# A minibinder for a Polymorphobacter glacialis DNA breaking-rejoining protein

Target sequence: MRTGLPCYDPGYALAFTVAASLAIAPASARDPVHTERVEFARGTSSRIVRGAVRGLATKVHVIGAKAGQTLAVAFRSSNSANHFNVTAPGVDEAMFDGTTGGNSFSGEMPTSGDYKISVFLLPSAARRNETGNYTISVGLR

Starting binder, 64 residues: MKEELKEKFKDPEVRKIFEEGLEFFLKGEKEAFEGLDELQEKYPDNEDLVLYLYNKFIQTRINQ

Folding the sequences together gives this model.
Amino acid sequence: MRTGLPCYDPGYALAFTVAASLAIAPASARDPVHTERVEFARGTSSRIVRGAVRGLATKVHVIGAKAGQTLAVAFRSSNSANHFNVTAPGVDEAMFDGTTGGNSFSGEMPTSGDYKISVFLLPSAARRNETGNYTISVGLR
Amino acid sequence: MKEELKEKFKDPEVRKIFEEGLEFFLKGEKEAFEGLDELQEKYPDNEDLVLYLYNKFIQTRINQ
């Protein structure tokens, strides 16, 4: 969550501070977040990852990277409401928001650690219990 | 946060919509997703704000 803005200090700082303290039910009692690590075969720097999300579920694909490497992600899905984000290690805000940024990302990694590619459906498609069958092309150089 | 969203938060109505979204999240993740859909219907002129809230909820889920 962003800490206070110059233009929004007293009132808006209050609005942003609540989200970080929310209690979360156990994963089994809520729509699941499924996490898998992406491994590259020895001597390779790219991989195709396939998966599906249905309803309110979220899939997370974890990729270890070093600062200075370039991560490239190309995404396609059977469902136009299916999107992905990229999140840096230890950072709350996504470095790439696929709902506005589209189906491809290429960027230099600012820190070393585990990056997350999260895959999900927009709320109305999720509420209709739709499915997104997706393919992610991941390259790390 | 995008600069265009920063300017929108100067509007008291925008802050009210954001607070309503956070209240849904406090009730539970299922209610948050349902609430965001309701906010989109209720405030169609604020799609960028509703998408912003949705992204924040997704980010919270993956960092648990």
């Amino acid at each position: 969550m962003r800490t206070g803005l110059p233009c929004y200090d007293p009132g808006y700082a209050l609005a942003f501070t609540v989200a970080a303290s929310l209690a979360i039910a156990p994963a089994s009692a809520r729509d699941p977040v499924h996490t898998e690590r992406v491994e590259f075969a020895r001597g390779t720097s790219s991989r195709i990852v396939r998966g599906a999300v249905r309803g309110l579920a979220t899939k997370v694909h974890v990729i270890g990277a070093k600062a200075g490497q370039t991560l490239a992600v190309a995404f396609r899905s059977s469902n136009s409401a299916n999107h992905f984000n990229v999140t840096a290690p230890g950072v709350d805000e996504a470095m790439f928001d696929g709902t506005t940024g589209g189906n491809s990302f290429s960027g230099e990694m600012p820190t070393s650690g585990d990056y997350k590619i999260s895959v999900f459906l927009l709320p109305s498609a999720a509420r209709r219990n739709e499915t997104g069958n997706y393919t992610i092309s991941v390259g790390l150089r | 946060m995008k600069e265009e969203l920063k300017e929108k938060f100067k509007d008291p109505e925008v802050r009210k919509i954001f607070e309503e979204g956070l209240e849904f999240f406090l009730k539970g993740e299922k209610e948050a997703f349902e609430g965001l859909d309701e906010l989109q219907e209720k405030y169609p002129d604020n799609e960028d704000l509703v998408l912003y809230l949705y992204n924040k909820f997704i980010q919270t889920r993956i960092n648990q």

The site on this DNA breaking-rejoining protein ran across several strands and their adjoining loops to a helix carrying P123 and R127. The starting binder laid its helix 4 over hydrophobic target residues such as V60 and F120 and polar ones such as N85 and T87, while its helix 3 reached target L56 and R127.

All structures and outcomes here were computed, and none was checked by experiment. Each round made several replacements in the baseline, the best design up to that point.

## The aromatic contacts and the periphery

Round 1 tried F25→Y/E29→D/Y52→D. Binder F25 had rested against target L22, while E29 and Y52 had no stable contacts. Calculations indicated that the set disfavored complex formation. No reliable binding pose emerged. Exchanging the ring at 52 for a charge may have disturbed the binder's own packing.

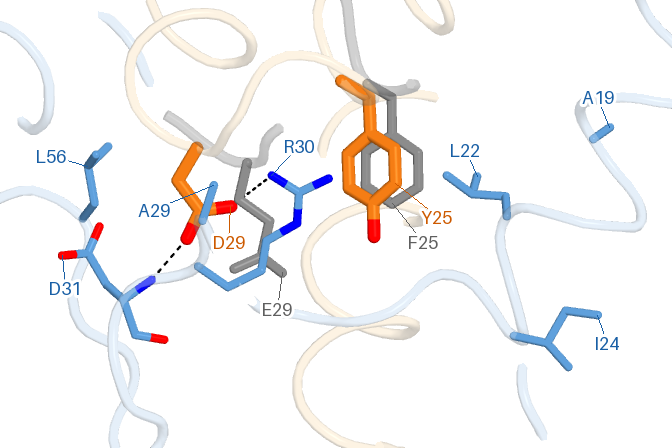
E29→D and F25→Y near target L22, R30 and L56, with old side chains gray, new ones orange and target residues blue. Dashes in these pictures mark polar contacts in a single prediction; the text goes by what most predictions agree on, which may be fewer bonds.

Round 2 tested L36→V/Y54→F/I58→M. Binder L36 had grazed target P123, and I58 had lain against F120. Y54 had covered target F120 through P123 and hydrogen-bonded to the L121 backbone. The interface was predicted to weaken, and the binder could not be placed with confidence. Phenylalanine lacks the hydroxyl for that bond, one plausible cause among the three changes.

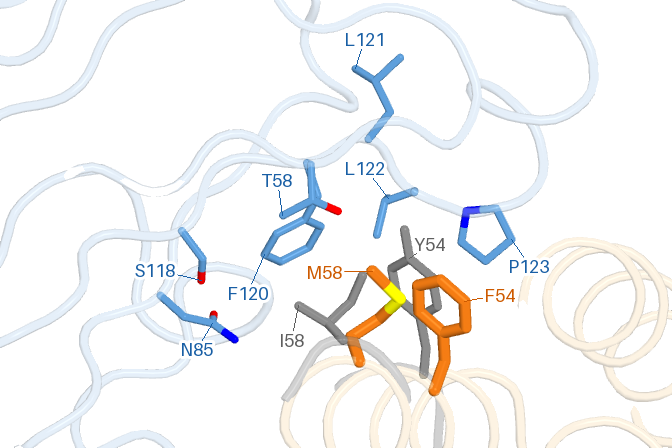
Y54→F and I58→M, laid onto the earlier pose, near target F120, L121 and P123.

Round 3 introduced Q40→K/E47→K, at binder positions with no lasting target contact. Modeling suggested looser binding, with no dependable pose. Lost contacts could not explain this, though the added positive charge may have mattered.

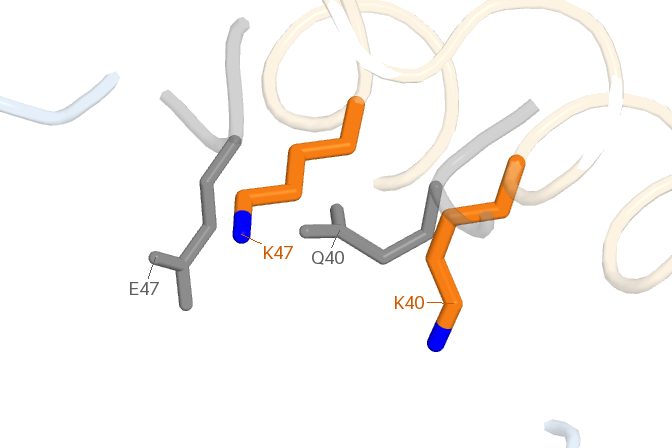
Q40→K and E47→K, with no target residue close enough to draw.

Round 4 combined F24→A/Q40→K/N46→D, again at positions without stable target contacts. Predicted engagement improved greatly, and this design became the baseline. The new residues made no steady contacts either, but the pose shifted. Binder F25 moved from target L22 to L56, F33 gained P123, and K6 formed a salt bridge with E93, while N63 lost its hydrogen bond to K116. The benefit was probably indirect, perhaps through altered helix packing. Q40→K had now appeared in both a loss and a gain, so it alone decided neither.

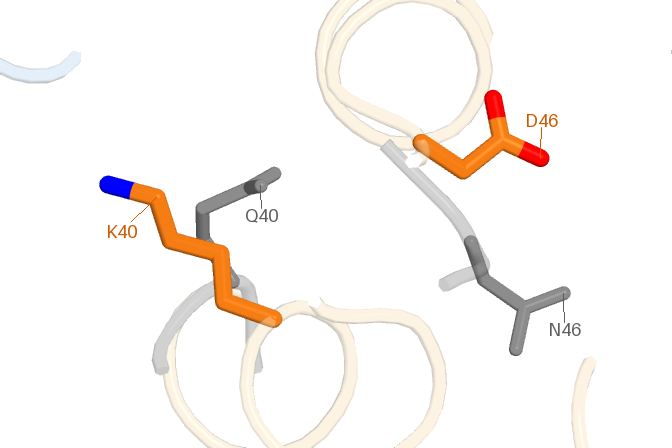
Q40→K and N46→D, with the old binder laid onto the new pose and no target residue close enough to draw.

## Helix 4 and the flanking contacts

Round 5 made K2→Y/F25→V/Y54→R. Binder K2 had paired with target E93, F25 had leaned on L56, and Y54 had bonded to the L121 backbone while touching L122 and P123. These replacements were predicted to loosen binding sharply, and no credible pose remained. Removing a charge pair and two contacting rings at once probably cost too much.

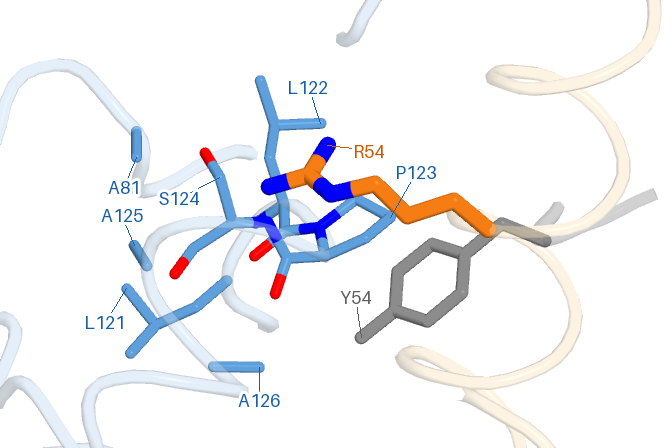
Y54→R, laid onto the earlier pose, near target L121, L122 and P123.

Round 6 tried K2→A/F25→Y/I58→L, changing the binder's partners for target E93, L56 and F120, respectively. The calculations strongly disfavored this complex. Binder L58 still met F120, but A2 lost the salt bridge. Y25 left L56 for target A27, R30 and D31, hydrogen-bonding to the latter two. Elsewhere, binder L36 lost P123 and Q59 lost A94. The new polar contacts may have come at the price of a poorer overall fit.

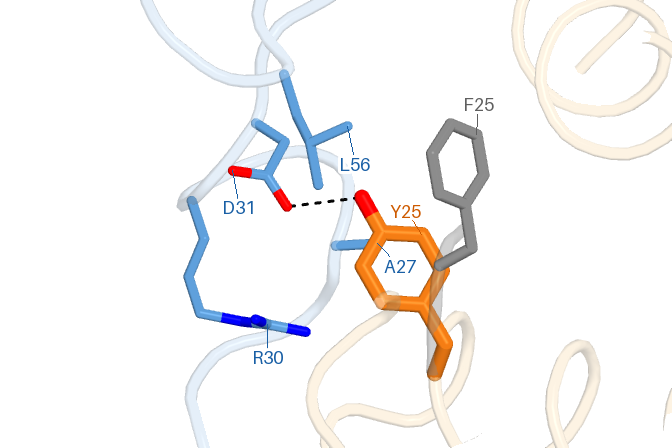
F25→Y, with the old binder laid onto the new pose, near target A27, R30, D31 and L56.

Round 7 tested L51→I/R61→N/I62→S in helix 4. Binder L51 had brushed target L122 and P123. R61 had lain against P32 and V33 and hydrogen-bonded to T58 and the L56 backbone. I62 had covered V60, T87 and S118, with a backbone bond to K116.

The predicted interface became much weaker. Binder I51 settled against P123, but N61 kept only V33. S62 retained the backbone bond and traded its packing for a hydrogen bond to S118. Binder Q59 also lost its hydrogen bonds. The shorter side chains at 61 and 62 probably left this end of the helix poorly seated.

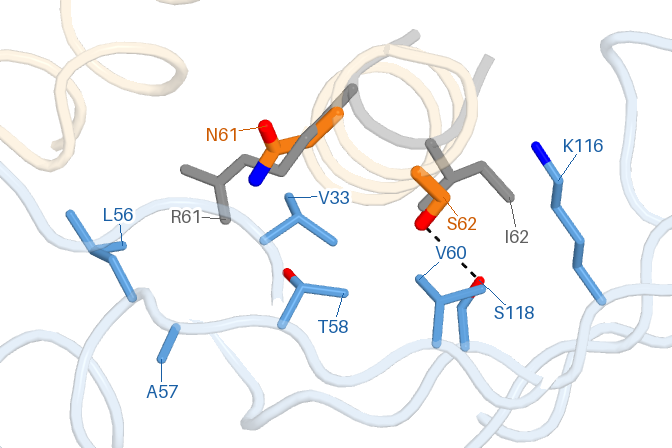
I62→S and R61→N near target V33, T58, V60 and S118.

Round 8 introduced F33→Y/Q59→L/N63→H. Binder F33 had contacted target L56, P123, A126 and R127. Q59 had touched A94 and hydrogen-bonded to N85, T87 and the D92 backbone, while N63 had only skimmed the surface around D92. Modeling suggested far looser binding. Binder Y33 lost P123 but bonded to the A126 and R127 backbones, and H63 bonded to that of V91. L59 merely rested against E93 and A94. Leucine cannot replace an amide's hydrogen bonds, and the gains elsewhere apparently did not compensate.

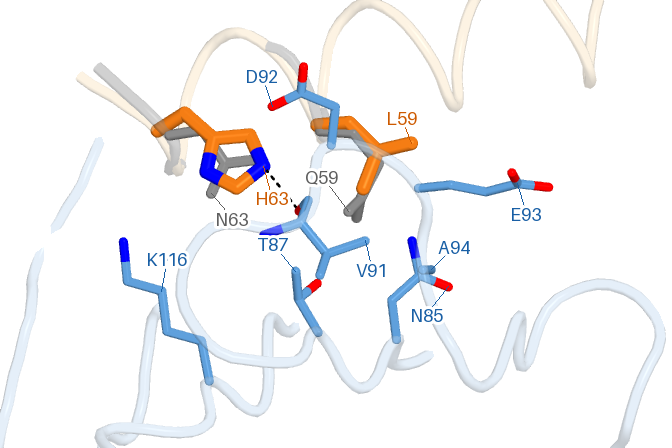
Q59→L and N63→H near target N85, T87, V91 and D92.

## Helices 1 and 3 and the strand contacts

Round 9 made E7→K/G35→A, in binder helices 1 and 3, where neither residue had a steady target partner. Predicted engagement improved, and both replacements joined the baseline. Neither new residue formed a lasting contact, so the explanation was probably indirect. Alanine generally stabilizes a helix better than glycine, and lysine at 7 might have suited the acidic target loop around E93, but the effects were not separated.

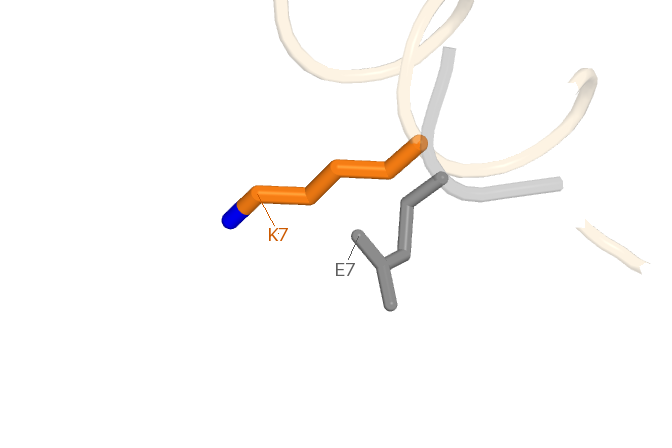
E7→K, with no target residue close enough to draw.

Round 10 combined D37→S/I58→Q/I62→L. Binder D37 had formed a salt bridge with target R127, I58 had met F120, and I62 had sat against V60, T87, K116 and S118. Predicted binding fell steeply, and no trustworthy pose was found. Serine removed the charge, glutamine put a polar group at an aromatic contact, and leucine changed the branching at 62. Any of these could have contributed.

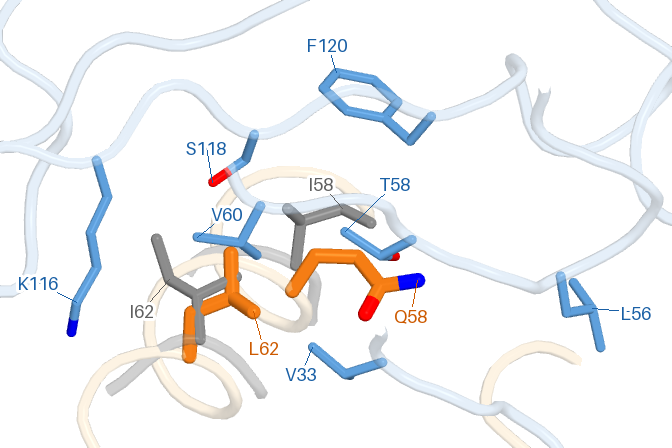
I62→L and I58→Q near target V60, K116, S118 and F120.

Round 11 tried F25→Y/G28→L/Q59→A. Binder F25 had rested on target L56, loop residue G28 had grazed P32 and L56, and Q59 had bonded to N85, T87 and D92. Calculations indicated that complex formation was strongly disfavored, and the pose became uncertain. Alanine could not supply glutamine's hydrogen bonds, and leucine may have strained a loop that relied on glycine's flexibility.

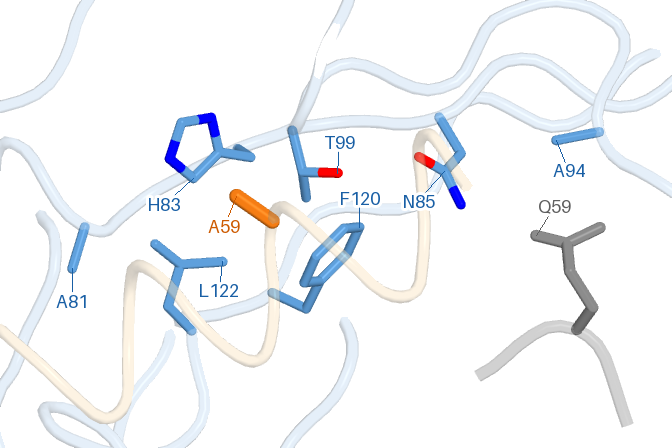
Q59→A, laid onto the earlier pose, near target H83, N85 and A94.

## The surface around target L56 and P123

Round 12 tested E29→Y/K30→M/R61→D. Binder E29 and K30 had only brushed target L56, whereas R61 had bonded to its backbone and to T58 while contacting P32 and V33. The interface was predicted to be much weaker, with no convincing placement. Aspartate has neither arginine's reach nor its hydrogen-bond donors, making position 61 a likely contributor.

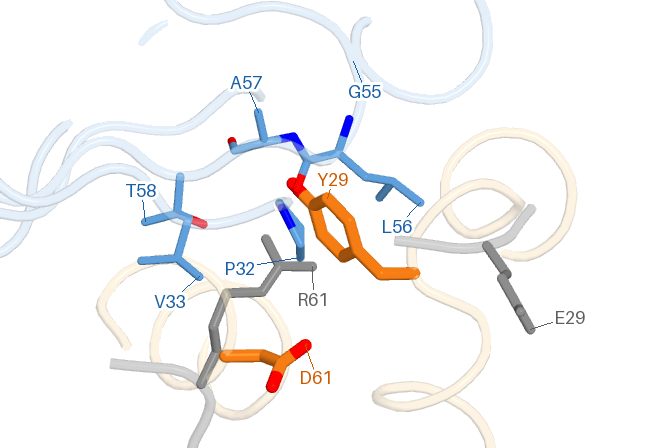
R61→D and E29→Y, laid onto the earlier pose, near target P32, V33, L56 and T58.

Round 13 introduced E3→K/F33→K/Y54→W. Binder E3 had no stable partner, F33 had bridged target L56 and the P123 helix, and Y54 had engaged L121 through P123. Modeling suggested much looser binding and gave no reliable pose. Lysine at 33 would bring a positive charge close to target R127, and tryptophan might not fit the space that tyrosine had filled.

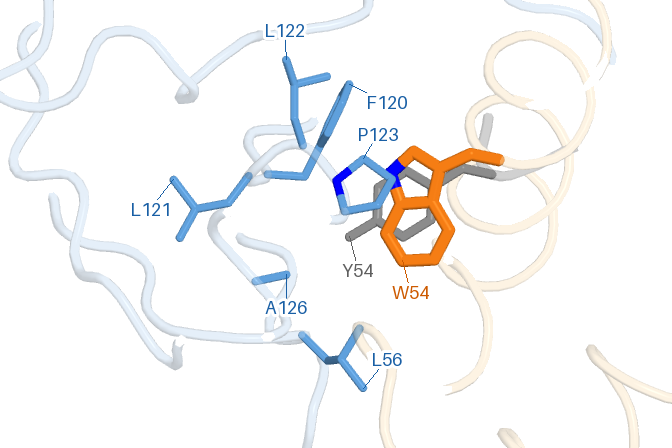
Y54→W in round 13, laid onto the earlier pose, near target L56, L121 and P123.

Round 14 made K30→E/E34→A/Y54→W. Binder K30 had lightly touched target L56, E34 had no steady contact, and Y54 had held its bond to the L121 backbone. Predicted engagement dropped greatly, again without a dependable pose. Because F33 was intact and the other positions were peripheral, this strengthened the case against tryptophan at 54, without proving it.

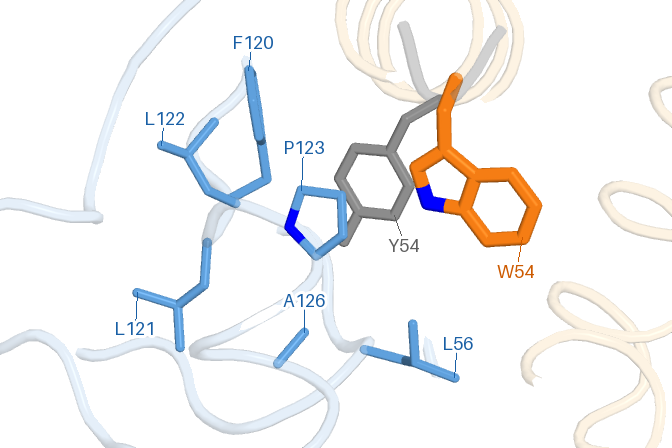
Y54→W in round 14, laid onto the earlier pose, near target F120, L121, L122 and P123.

## Polar contacts and neighboring packing

Round 15 combined F25→M/R61→K/N63→D. Binder F25 had contacted target L56, R61 had engaged P32, V33, L56 and T58, and N63 had skimmed the region around D92. The replacements were predicted to loosen binding greatly. Binder M25 found no steady partner, K61 kept the hydrogen bonds but lost P32, and D63 remained marginal. Binder F33 also lost P123, Q59 its bond to D92, and I62 its contact with T87. Keeping the charge at 61 did not suffice here, perhaps because packing slipped at several points.

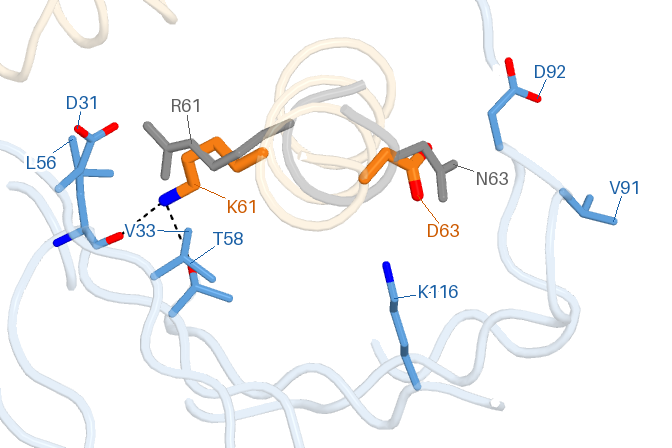
R61→K and N63→D, with the old binder laid onto the new pose, near target V33, L56, T58 and D92.

Round 16 tried D37→Q/Q59→T. Binder D37 had paired with target R127, and Q59 had bonded to N85, T87 and D92. The calculations strongly disfavored the complex and left its pose unresolved. Both new residues were polar, but glutamine lacked the charge for a salt bridge, and threonine was probably too short to reach the same partners.

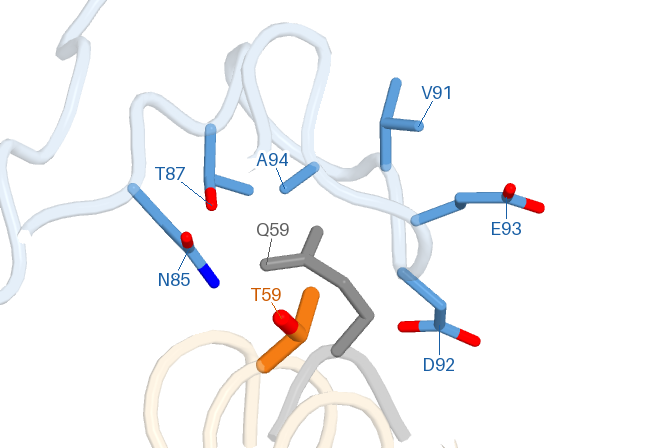
Q59→T near target N85, T87, D92 and A94.

Round 17 tested K30→V/L51→V. Binder K30 had grazed target L56, and L51 had lain against P123. The predicted interface became much weaker. Binder V30 only brushed target R30, while V51 contacted T99, L122 and P123. Binder Y54 gained L56 but lost L122 and its bond to the L121 backbone. Valine, like the isoleucine tried earlier at 51, branches close to the backbone and may have changed how helix 4 sat.

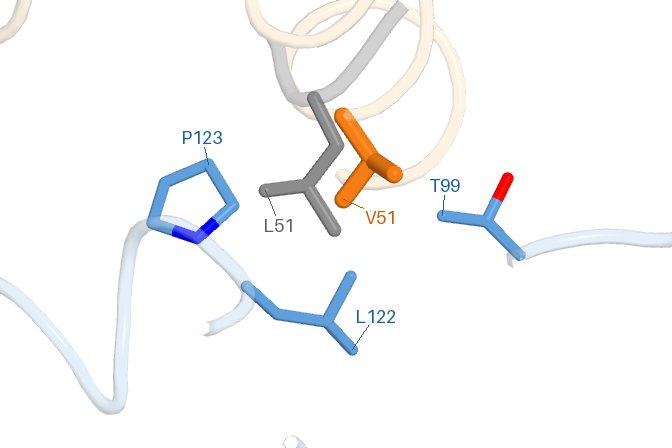
L51→V, with the old binder laid onto the new pose, near target T99, L122 and P123.

## What the target wants

The best design came from round 9 and carried E7→K/F24→A/G35→A/Q40→K/N46→D. Its modeled interface was confident and its predicted binding far better than the start's, although none of these residues made a steady target contact.

Final binder: MKEELKKKFKDPEVRKIFEEGLEAFLKGEKEAFEALDELKEKYPDDEDLVLYLYNKFIQTRINQ

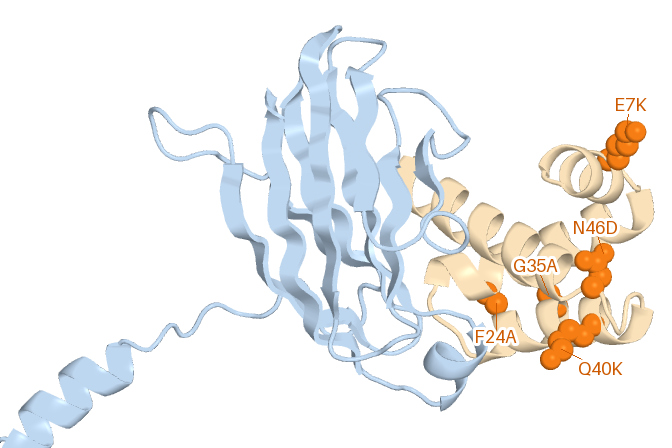
The final complex, with the target pale blue, the binder pale orange and side chains that differ from the start as orange spheres.

No replacement was tested alone, so individual preferences remain inferences. In binder helix 4, the predictions favored tyrosine at 54 for target L121 through P123, glutamine at 59 for N85, T87 and D92, and arginine at 61 for P32, V33, L56 and T58. They also favored hydrophobic packing from binder L51, I58 and I62 against target P123, F120 and V60, respectively.

Around that helix, the favored design had phenylalanines at binder positions 25 and 33 against target L56, with F33 and L36 meeting P123. Binder D37 supplied a negative charge for target R127, and K2 and K6 supplied positive charges for E93.

The predictions argued against shortening the polar side chains at 59 and 61, removing salt bridges, or exchanging the contacting rings, even for similar ones. They favored keeping these contacts and exploring binder positions outside the interface, where some combinations helped and another hurt.